The starting design is a 63-residue minibinder of two helices, set against a thioredoxin domain-containing protein from Bacteroidota.

Target: MKTLFAGIFMLSAMLMMSCSNKDGKTENAGNDSLAVSENVAKIQALYFHGTRQCPSCIAIGEETQKLLKSDFQSQMNAGEISFREINVDEEANFKIAEKYQVAGSALLIVKTVNGKEEINDLTGDGFKLALNMSDMFREKLKAAIDNYLK

Starting binder: SEEEKKEIFKILSKIENDMQMIYMEEYQELIKEGASEEEIDEVMKELEEFEKEMKKLFRPLLQ

The predicted pose of the binder on its target:
Amino acid sequence: MKTLFAGIFMLSAMLMMSCSNKDGKTENAGNDSLAVSENVAKIQALYFHGTRQCPSCIAIGEETQKLLKSDFQSQMNAGEISFREINVDEEANFKIAEKYQVAGSALLIVKTVNGKEEINDLTGDGFKLALNMSDMFREKLKAAIDNYLK
Amino acid sequence: SEEEKKEIFKILSKIENDMQMIYMEEYQELIKEGASEEEIDEVMKELEEFEKEMKKLFRPLLQ
């Protein structure tokens, strides 16, 4: 474990010297509020994972979908809540993974209000609870979503 | 460059996924063995620290 940490630090030092981009803030998607009102739910459940998944990683996605179906189906049908499964190994998903700074398994509950995002990161709870204590995981997830629906 | 960012991301993704799987395998084994809550919590703490270090790498590399 400690050796892998040292390897990560060394890799970071080498790559920082090659990062010279002064990222352009030029976007043709400047109407984020329009996108939110037309195609993006106010509350997004974003489930990130790699192509290879451990049982705990799989459980996060399965238990999240169970809760959304059991307790939030009407909000899902109305487009108020959405669920998106994101394989971070797919190049089409590079932008969303980069935006949320996620390269592995994660669960984010994102509320958008007036183009501003609030993020509740439930990844740790997912790893700890989704497989072994799923009722507790779904309770925490429900609480997070209920809080954003207020 | 954009191509370099994608390559860096792929490396970070493999590291994060592999380490998450290693930690969660250890977590599940400790549960099966009936390990103490302290031993189990330590594995989750180590994963949490690893995730924090990964985010520190993300910021400078993907800006």

The first helix makes most of the contacts. Its Phe9 lies among the target's Val88, Phe94, Ala97, Val102 and Ala103, its middle crosses target Ala103, Gly104 and Ser105, and its far end reaches target Lys128 and Asn132. The second helix adds Met44 and Leu47 against target Phe127, and Phe58 near target Gln101. All structures and mutation effects come from computational prediction rather than measurement. Each design is compared with the incumbent, the best so far.

With F9L and E16M, the predicted complex seems about as tightly bound as the start, which remains the incumbent. The smaller Leu9 leaves the target's hydrophobic patch and only grazes its Glu98, while Met16 keeps the contacts with target Ala103 and Gly104. The pose shifts, and a new salt bridge from binder Lys14 to target Asp89 may help offset the losses.

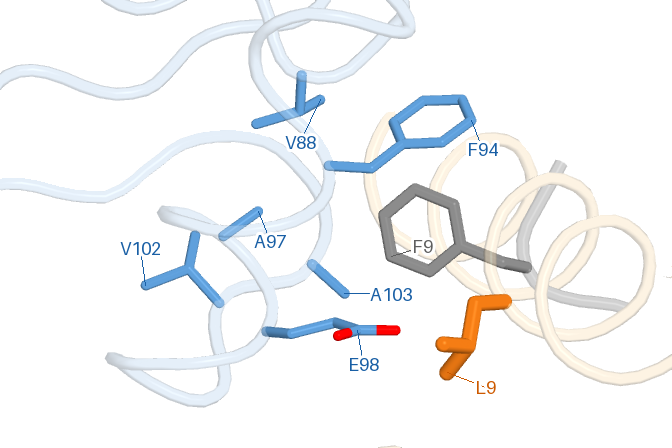
F9L near target Phe94, Glu98 and Val102, with the old side chain gray, the new one orange and target residues blue. In every panel, a dashed line is a polar contact in that particular model; some don't hold up in repeat predictions, and the text doesn't count them.

Next, E26D and L62D lower predicted binding and are discarded. Asp26 loses a faint contact with target Met1. Asp62 hydrogen-bonds to target Gln101 but brings a negative charge close to target Glu98. That repulsion may contribute, as the pose moves and binder Phe58 leaves target Val102.

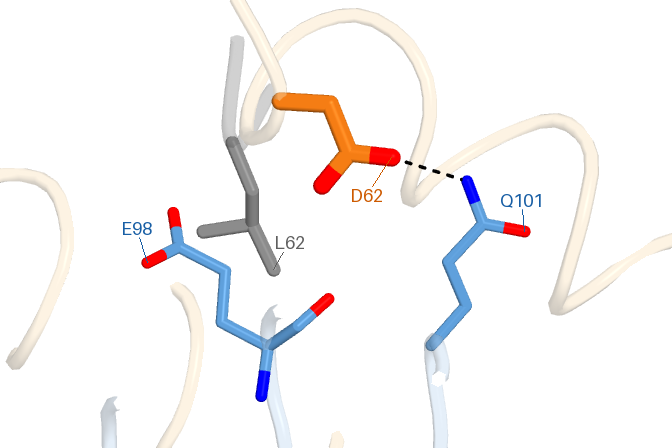
L62D with target Glu98 and Gln101, the old binder laid onto the new pose.

F9Y with Y27F is predicted to reduce affinity, so the incumbent stands. Tyr9 gains a hydrogen bond to the backbone of target Val102 but loses target Val88. Phe27, lacking a hydroxyl, still touches target Lys128 but cannot bond to its backbone. Either mutation could be responsible.

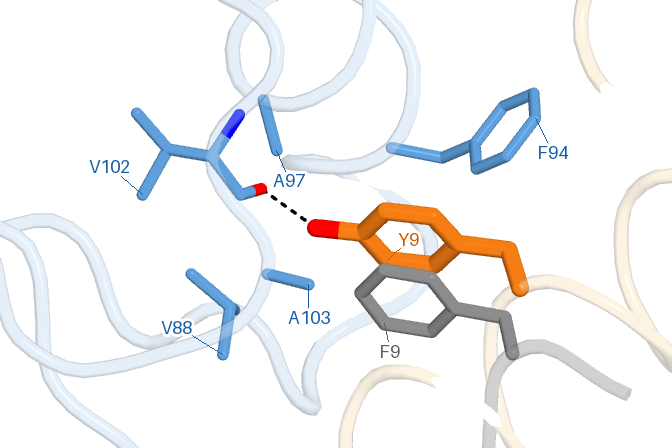
F9Y among target Val88, Phe94, Ala97, Val102 and Ala103.

According to the prediction, N17Q and F58M make the binder better at holding the target, and both are carried forward. The longer Gln17 trades hydrogen bonds with the backbone of target Gly50 and Ala103 for one with target Asp89, which binder Ser13 gives up. Flexible Met58 keeps target Gln101 and Ala103 but loses Val102. The contacts do not clearly explain the gain.

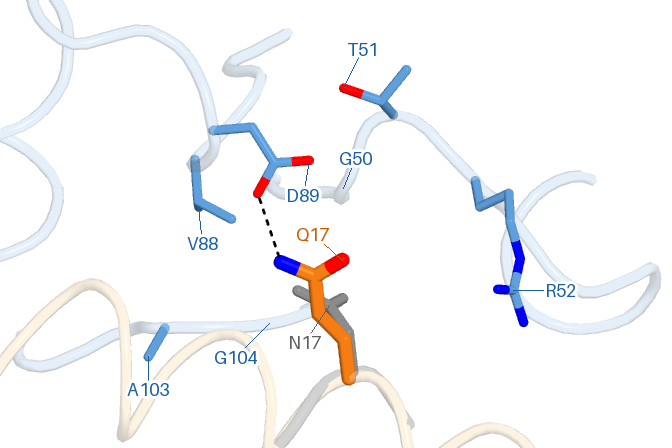
N17Q with target Gly50, Asp89 and Ala103.

The binder bearing S13V and Q17H likely forms a far looser complex than the incumbent and is dropped. The model cannot place it reliably. Branched Val13 may crowd target Ala103, where serine made a backbone hydrogen bond, and the stiffer His17 may be unable to reach target Asp89.

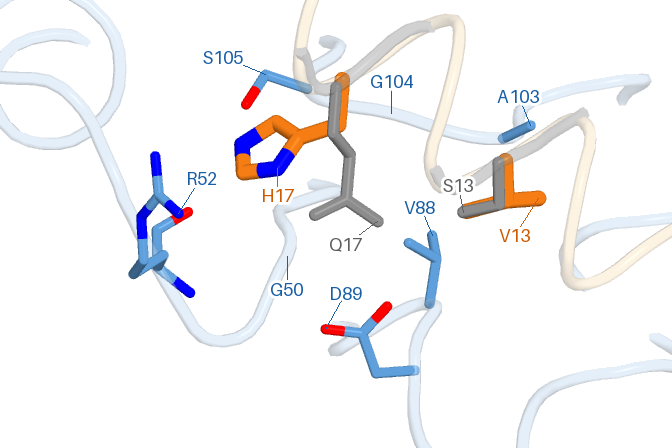
S13V and Q17H near target Asp89 and Ala103, laid onto the earlier pose.

For Q20N with M21Y, predicted binding deteriorates sharply, and neither is kept. No dependable pose emerges. The incumbent's Gln20 lies against target Gly104, Ser105 and Phe127 and bonds to the Ser105 backbone, which asparagine may be too short to do. Tyr21 also adds bulk where methionine met target Arg52 and Gln53.

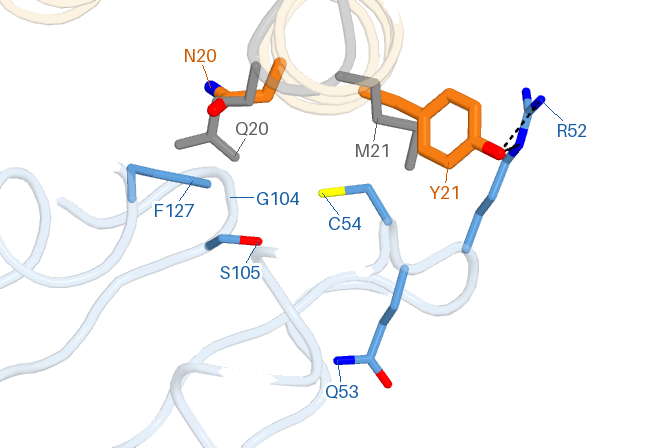
Q20N and M21Y with target Arg52, Gln53, Ser105 and Phe127.

With L12M and I31M, the modelled complex seems about as tightly bound, leaving the incumbent in place. Met12, like leucine, only brushes target Ala103. Met31 makes fuller contact with target Asn132, to no evident benefit.

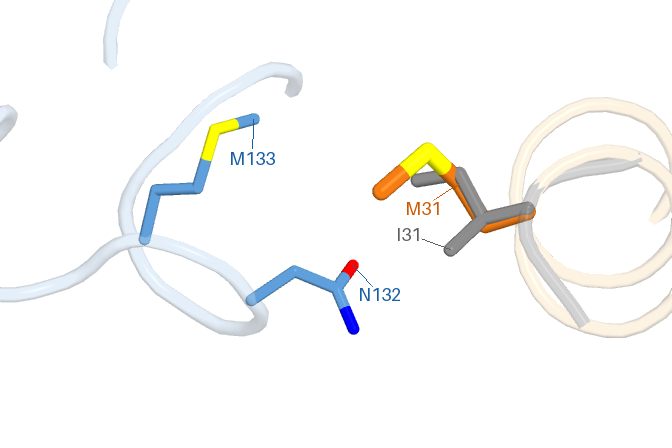
I31M beside target Asn132 and Met133, the old binder laid onto the new pose.

M24F and Q28E keep predicted binding steady and are not adopted. Phe24 retains target Cys54 and Ser56, exchanging Phe127 for Pro55 and Leu131. Glu28 loses glutamine's hydrogen bonds to target Ser56 and Asn132. Either this region is tolerant or the effects cancel.

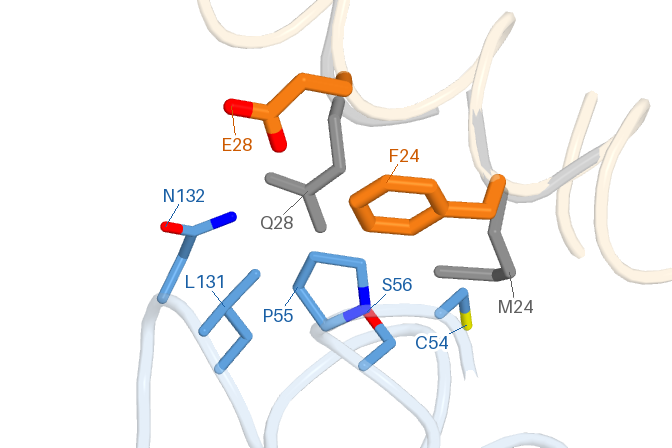
M24F and Q28E near target Cys54, Ser56, Leu131 and Asn132, the old binder laid onto the new pose.

S13T with Q28P rates as strongly affinity-reducing in the prediction and is set aside. Its placement is too uncertain to read contacts from. Threonine keeps serine's hydroxyl but branches like valine, again suggesting crowding at target Ala103. However, Pro28 could account for the loss alone, since proline disrupts helices and cannot replace glutamine's hydrogen bonds.

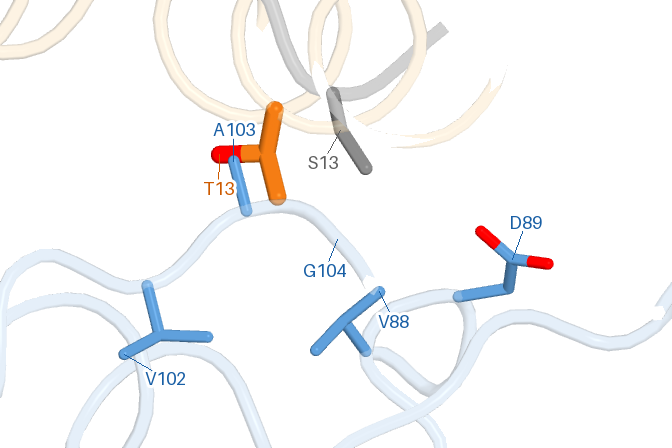
S13T near target Asp89 and Ala103, laid onto the earlier pose.

The prediction has E2D and E16K making the binder much worse at holding the target, so the incumbent stays. The shorter Asp2 loses a salt bridge to target Lys95. Lys16 reverses a charge, bonding to the backbone of target Ala103 but leaving Gly104. The pose shifts, and binder Lys5 and Lys6 part from target Glu98 and Phe94 respectively, suggesting that this end of the helix is unseated.

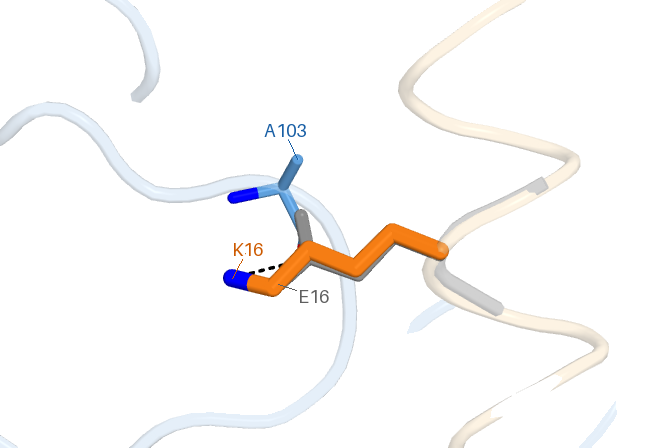
E16K beside target Ala103, the old binder laid onto the new pose.

With S13A and M21H, the complex is likely tighter, and this design becomes the incumbent. Ala13 gives up serine's hydrogen bond but still rests on target Ala103. His21 hydrogen-bonds to target Arg52 and lies against Arg52 and Cys54 of the same loop. Binder Gln17 now also reaches target Gly104 and the Ala103 backbone. A small side chain may let the helix settle while histidine suits the polar loop, but their shares cannot be separated.

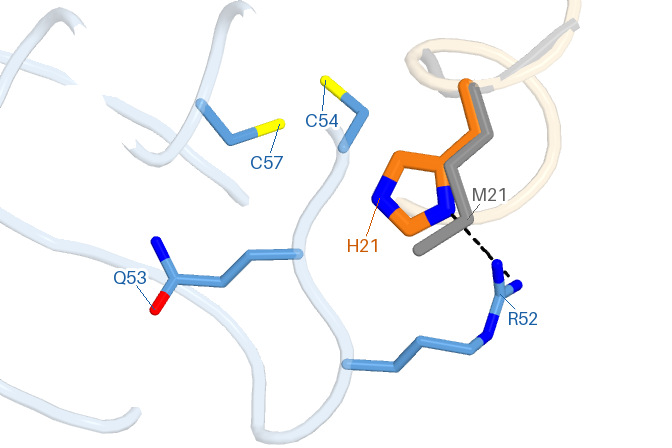
M21H with target Arg52, Gln53, Cys54 and Cys57, the old binder laid onto the new pose.

The takeaway for E4D and Q20E is a steep fall in predicted binding, and both are discarded. The model finds no convincing arrangement. Binder Glu4 had no stable target contact, so suspicion falls on Glu20. It has glutamine's length but lacks the amide hydrogen-bond donor and would put a charge against target Phe127.

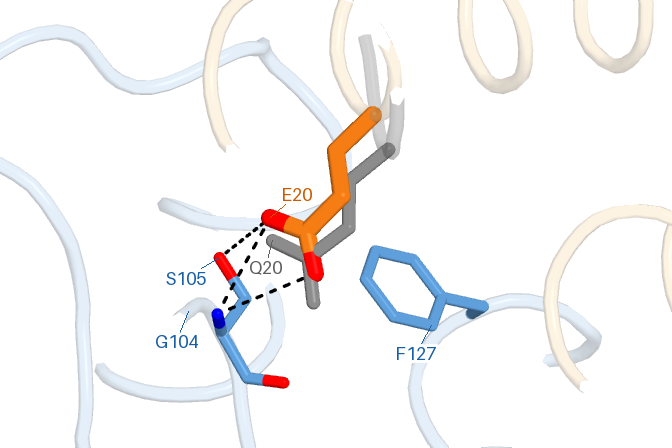
Q20E with target Gly104, Ser105 and Phe127.

With Q20N and L61M, the predicted complex seems far more loosely bound, and the incumbent is unchanged. Again the pose is unresolved. Binder Leu61 only skimmed target Leu15 and Met16. A second collapse with Asn20, alongside a different mutation, strengthens the inference that glutamine's reach matters.

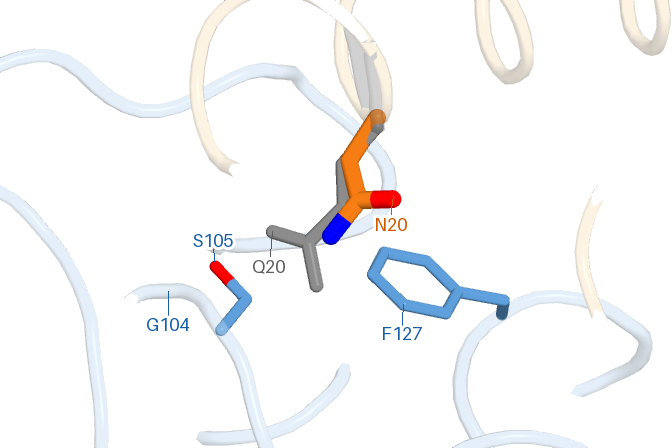
Q20N with target Gly104, Ser105 and Phe127, laid onto the earlier pose.

Here E16M and H21Q lower predicted binding and are not kept. The pose shifts, Met16 holds target Ala103 but loses Gly104, and Gln21 retains none of histidine's contacts with target Arg52 and Cys54. Since E16M appeared earlier in a neutral pair, losing the ring is the likelier cause.

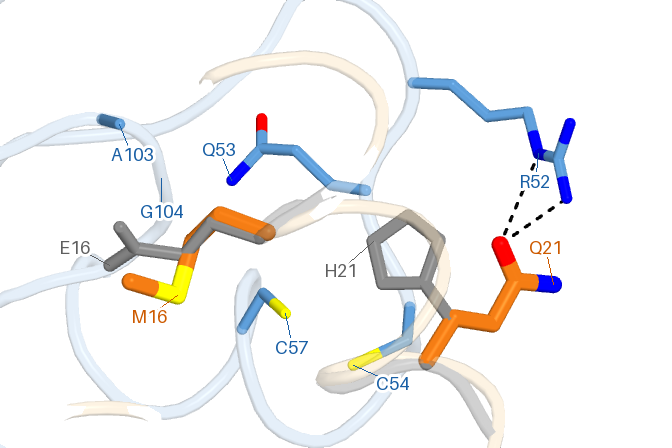
E16M and H21Q with target Arg52, Cys54, Ala103 and Gly104.

Y23F with L61V is predicted to be affinity-neutral, and the incumbent remains. Binder Tyr23 just reached target Phe5, and binder Leu61 just reached target Leu15 and Met16. Neither replacement keeps a stable contact, so these marginal interactions appear dispensable.

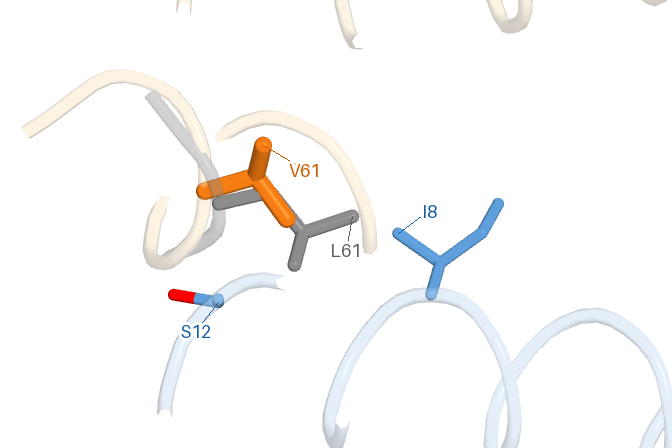
L61V with target Ile8 and Ser12, the old binder laid onto the new pose.

According to the prediction, E26M and I31L leave the binder no better or worse at holding the target, and neither goes forward. Met26 loses glutamate's contact with target Met1, while Leu31 sits more fully against target Asn132. As with Met31, that extra packing brings no apparent gain.

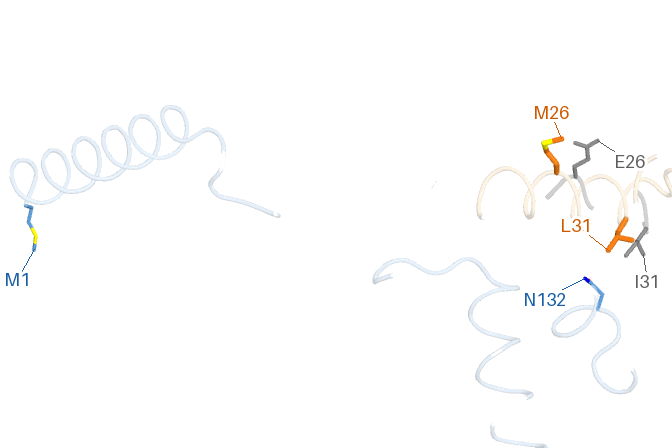
E26M and I31L with target Met1 and Asn132.

The binder bearing F9H and P60A likely forms a tighter complex and takes over as incumbent. His9 gives up much of phenylalanine's hydrophobic contact but keeps target Phe94, adding hydrogen bonds to target Glu98 and the Val88 backbone. Position 60 has no lasting target contact either way, yet removing proline may regularize the second helix: binder Lys55 and Arg59 now engage target Gln101, and binder Met58 reaches target Glu98. Both mutations could contribute.

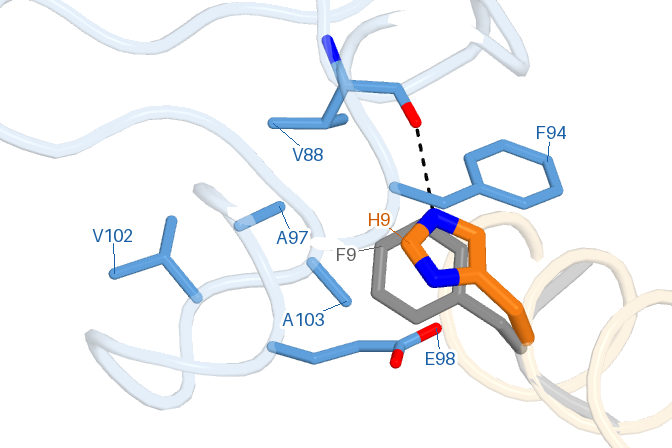
F9H among target Val88, Phe94, Ala97 and Glu98.

For Q28N and Q63G, predicted binding holds steady and the incumbent stays. Asn28 keeps the hydrogen bond to target Asn132 and adds one to target Ser56. Gly63 loses the terminal glutamine's bond to the backbone of target Glu98. The effects may be small or may offset each other.

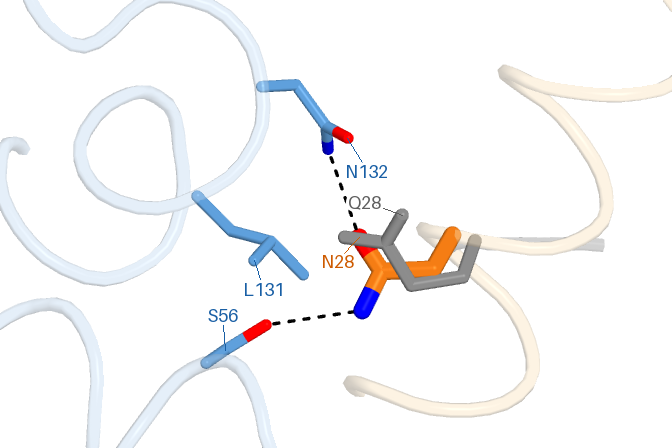
Q28N with target Ser56, Leu131 and Asn132.

The best design overall carries F9H, S13A, N17Q, M21H, F58M and P60A. It is predicted to bind far better than the start, with a confidently modelled interface.

Final binder: SEEEKKEIHKILAKIEQDMQHIYMEEYQELIKEGASEEEIDEVMKELEEFEKEMKKLMRALLQ

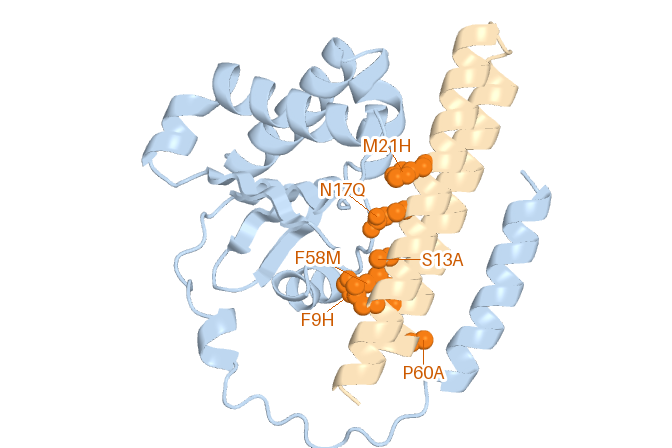
The final complex, with the target pale blue, the binder pale orange and side chains that differ from the start as orange spheres.

The predictions favor a helix laid closely across the target's Ala103 to Ser105 loop, though paired mutations make each position's role an inference. The best-supported requirement is binder Gln20, a neutral amide long enough to bond to the target's Ser105 backbone beside Phe127. Around it, the binder does best with small Ala13 against target Ala103, Gln17 reaching target Asp89, and His21 against target Arg52 to Cys54. Binder position 9 suits a ring that can both touch target Phe94 and hydrogen-bond nearby, as histidine does.

In support, binder Met24, Met44 and Leu47 cover target Phe127 with nonpolar side chains, binder Tyr27 bonds to the target's Lys128 backbone, and a proline-free second helix presents Lys55, Met58 and Arg59 to target Gln101. Binder positions 12, 23 and 31 appear tolerant of similar side chains. The predictions argue against shortening or charging binder position 20 and, less firmly, against branching at 13, lysine at 16, proline within the helices, and an acid at 62 beside the target's Glu98.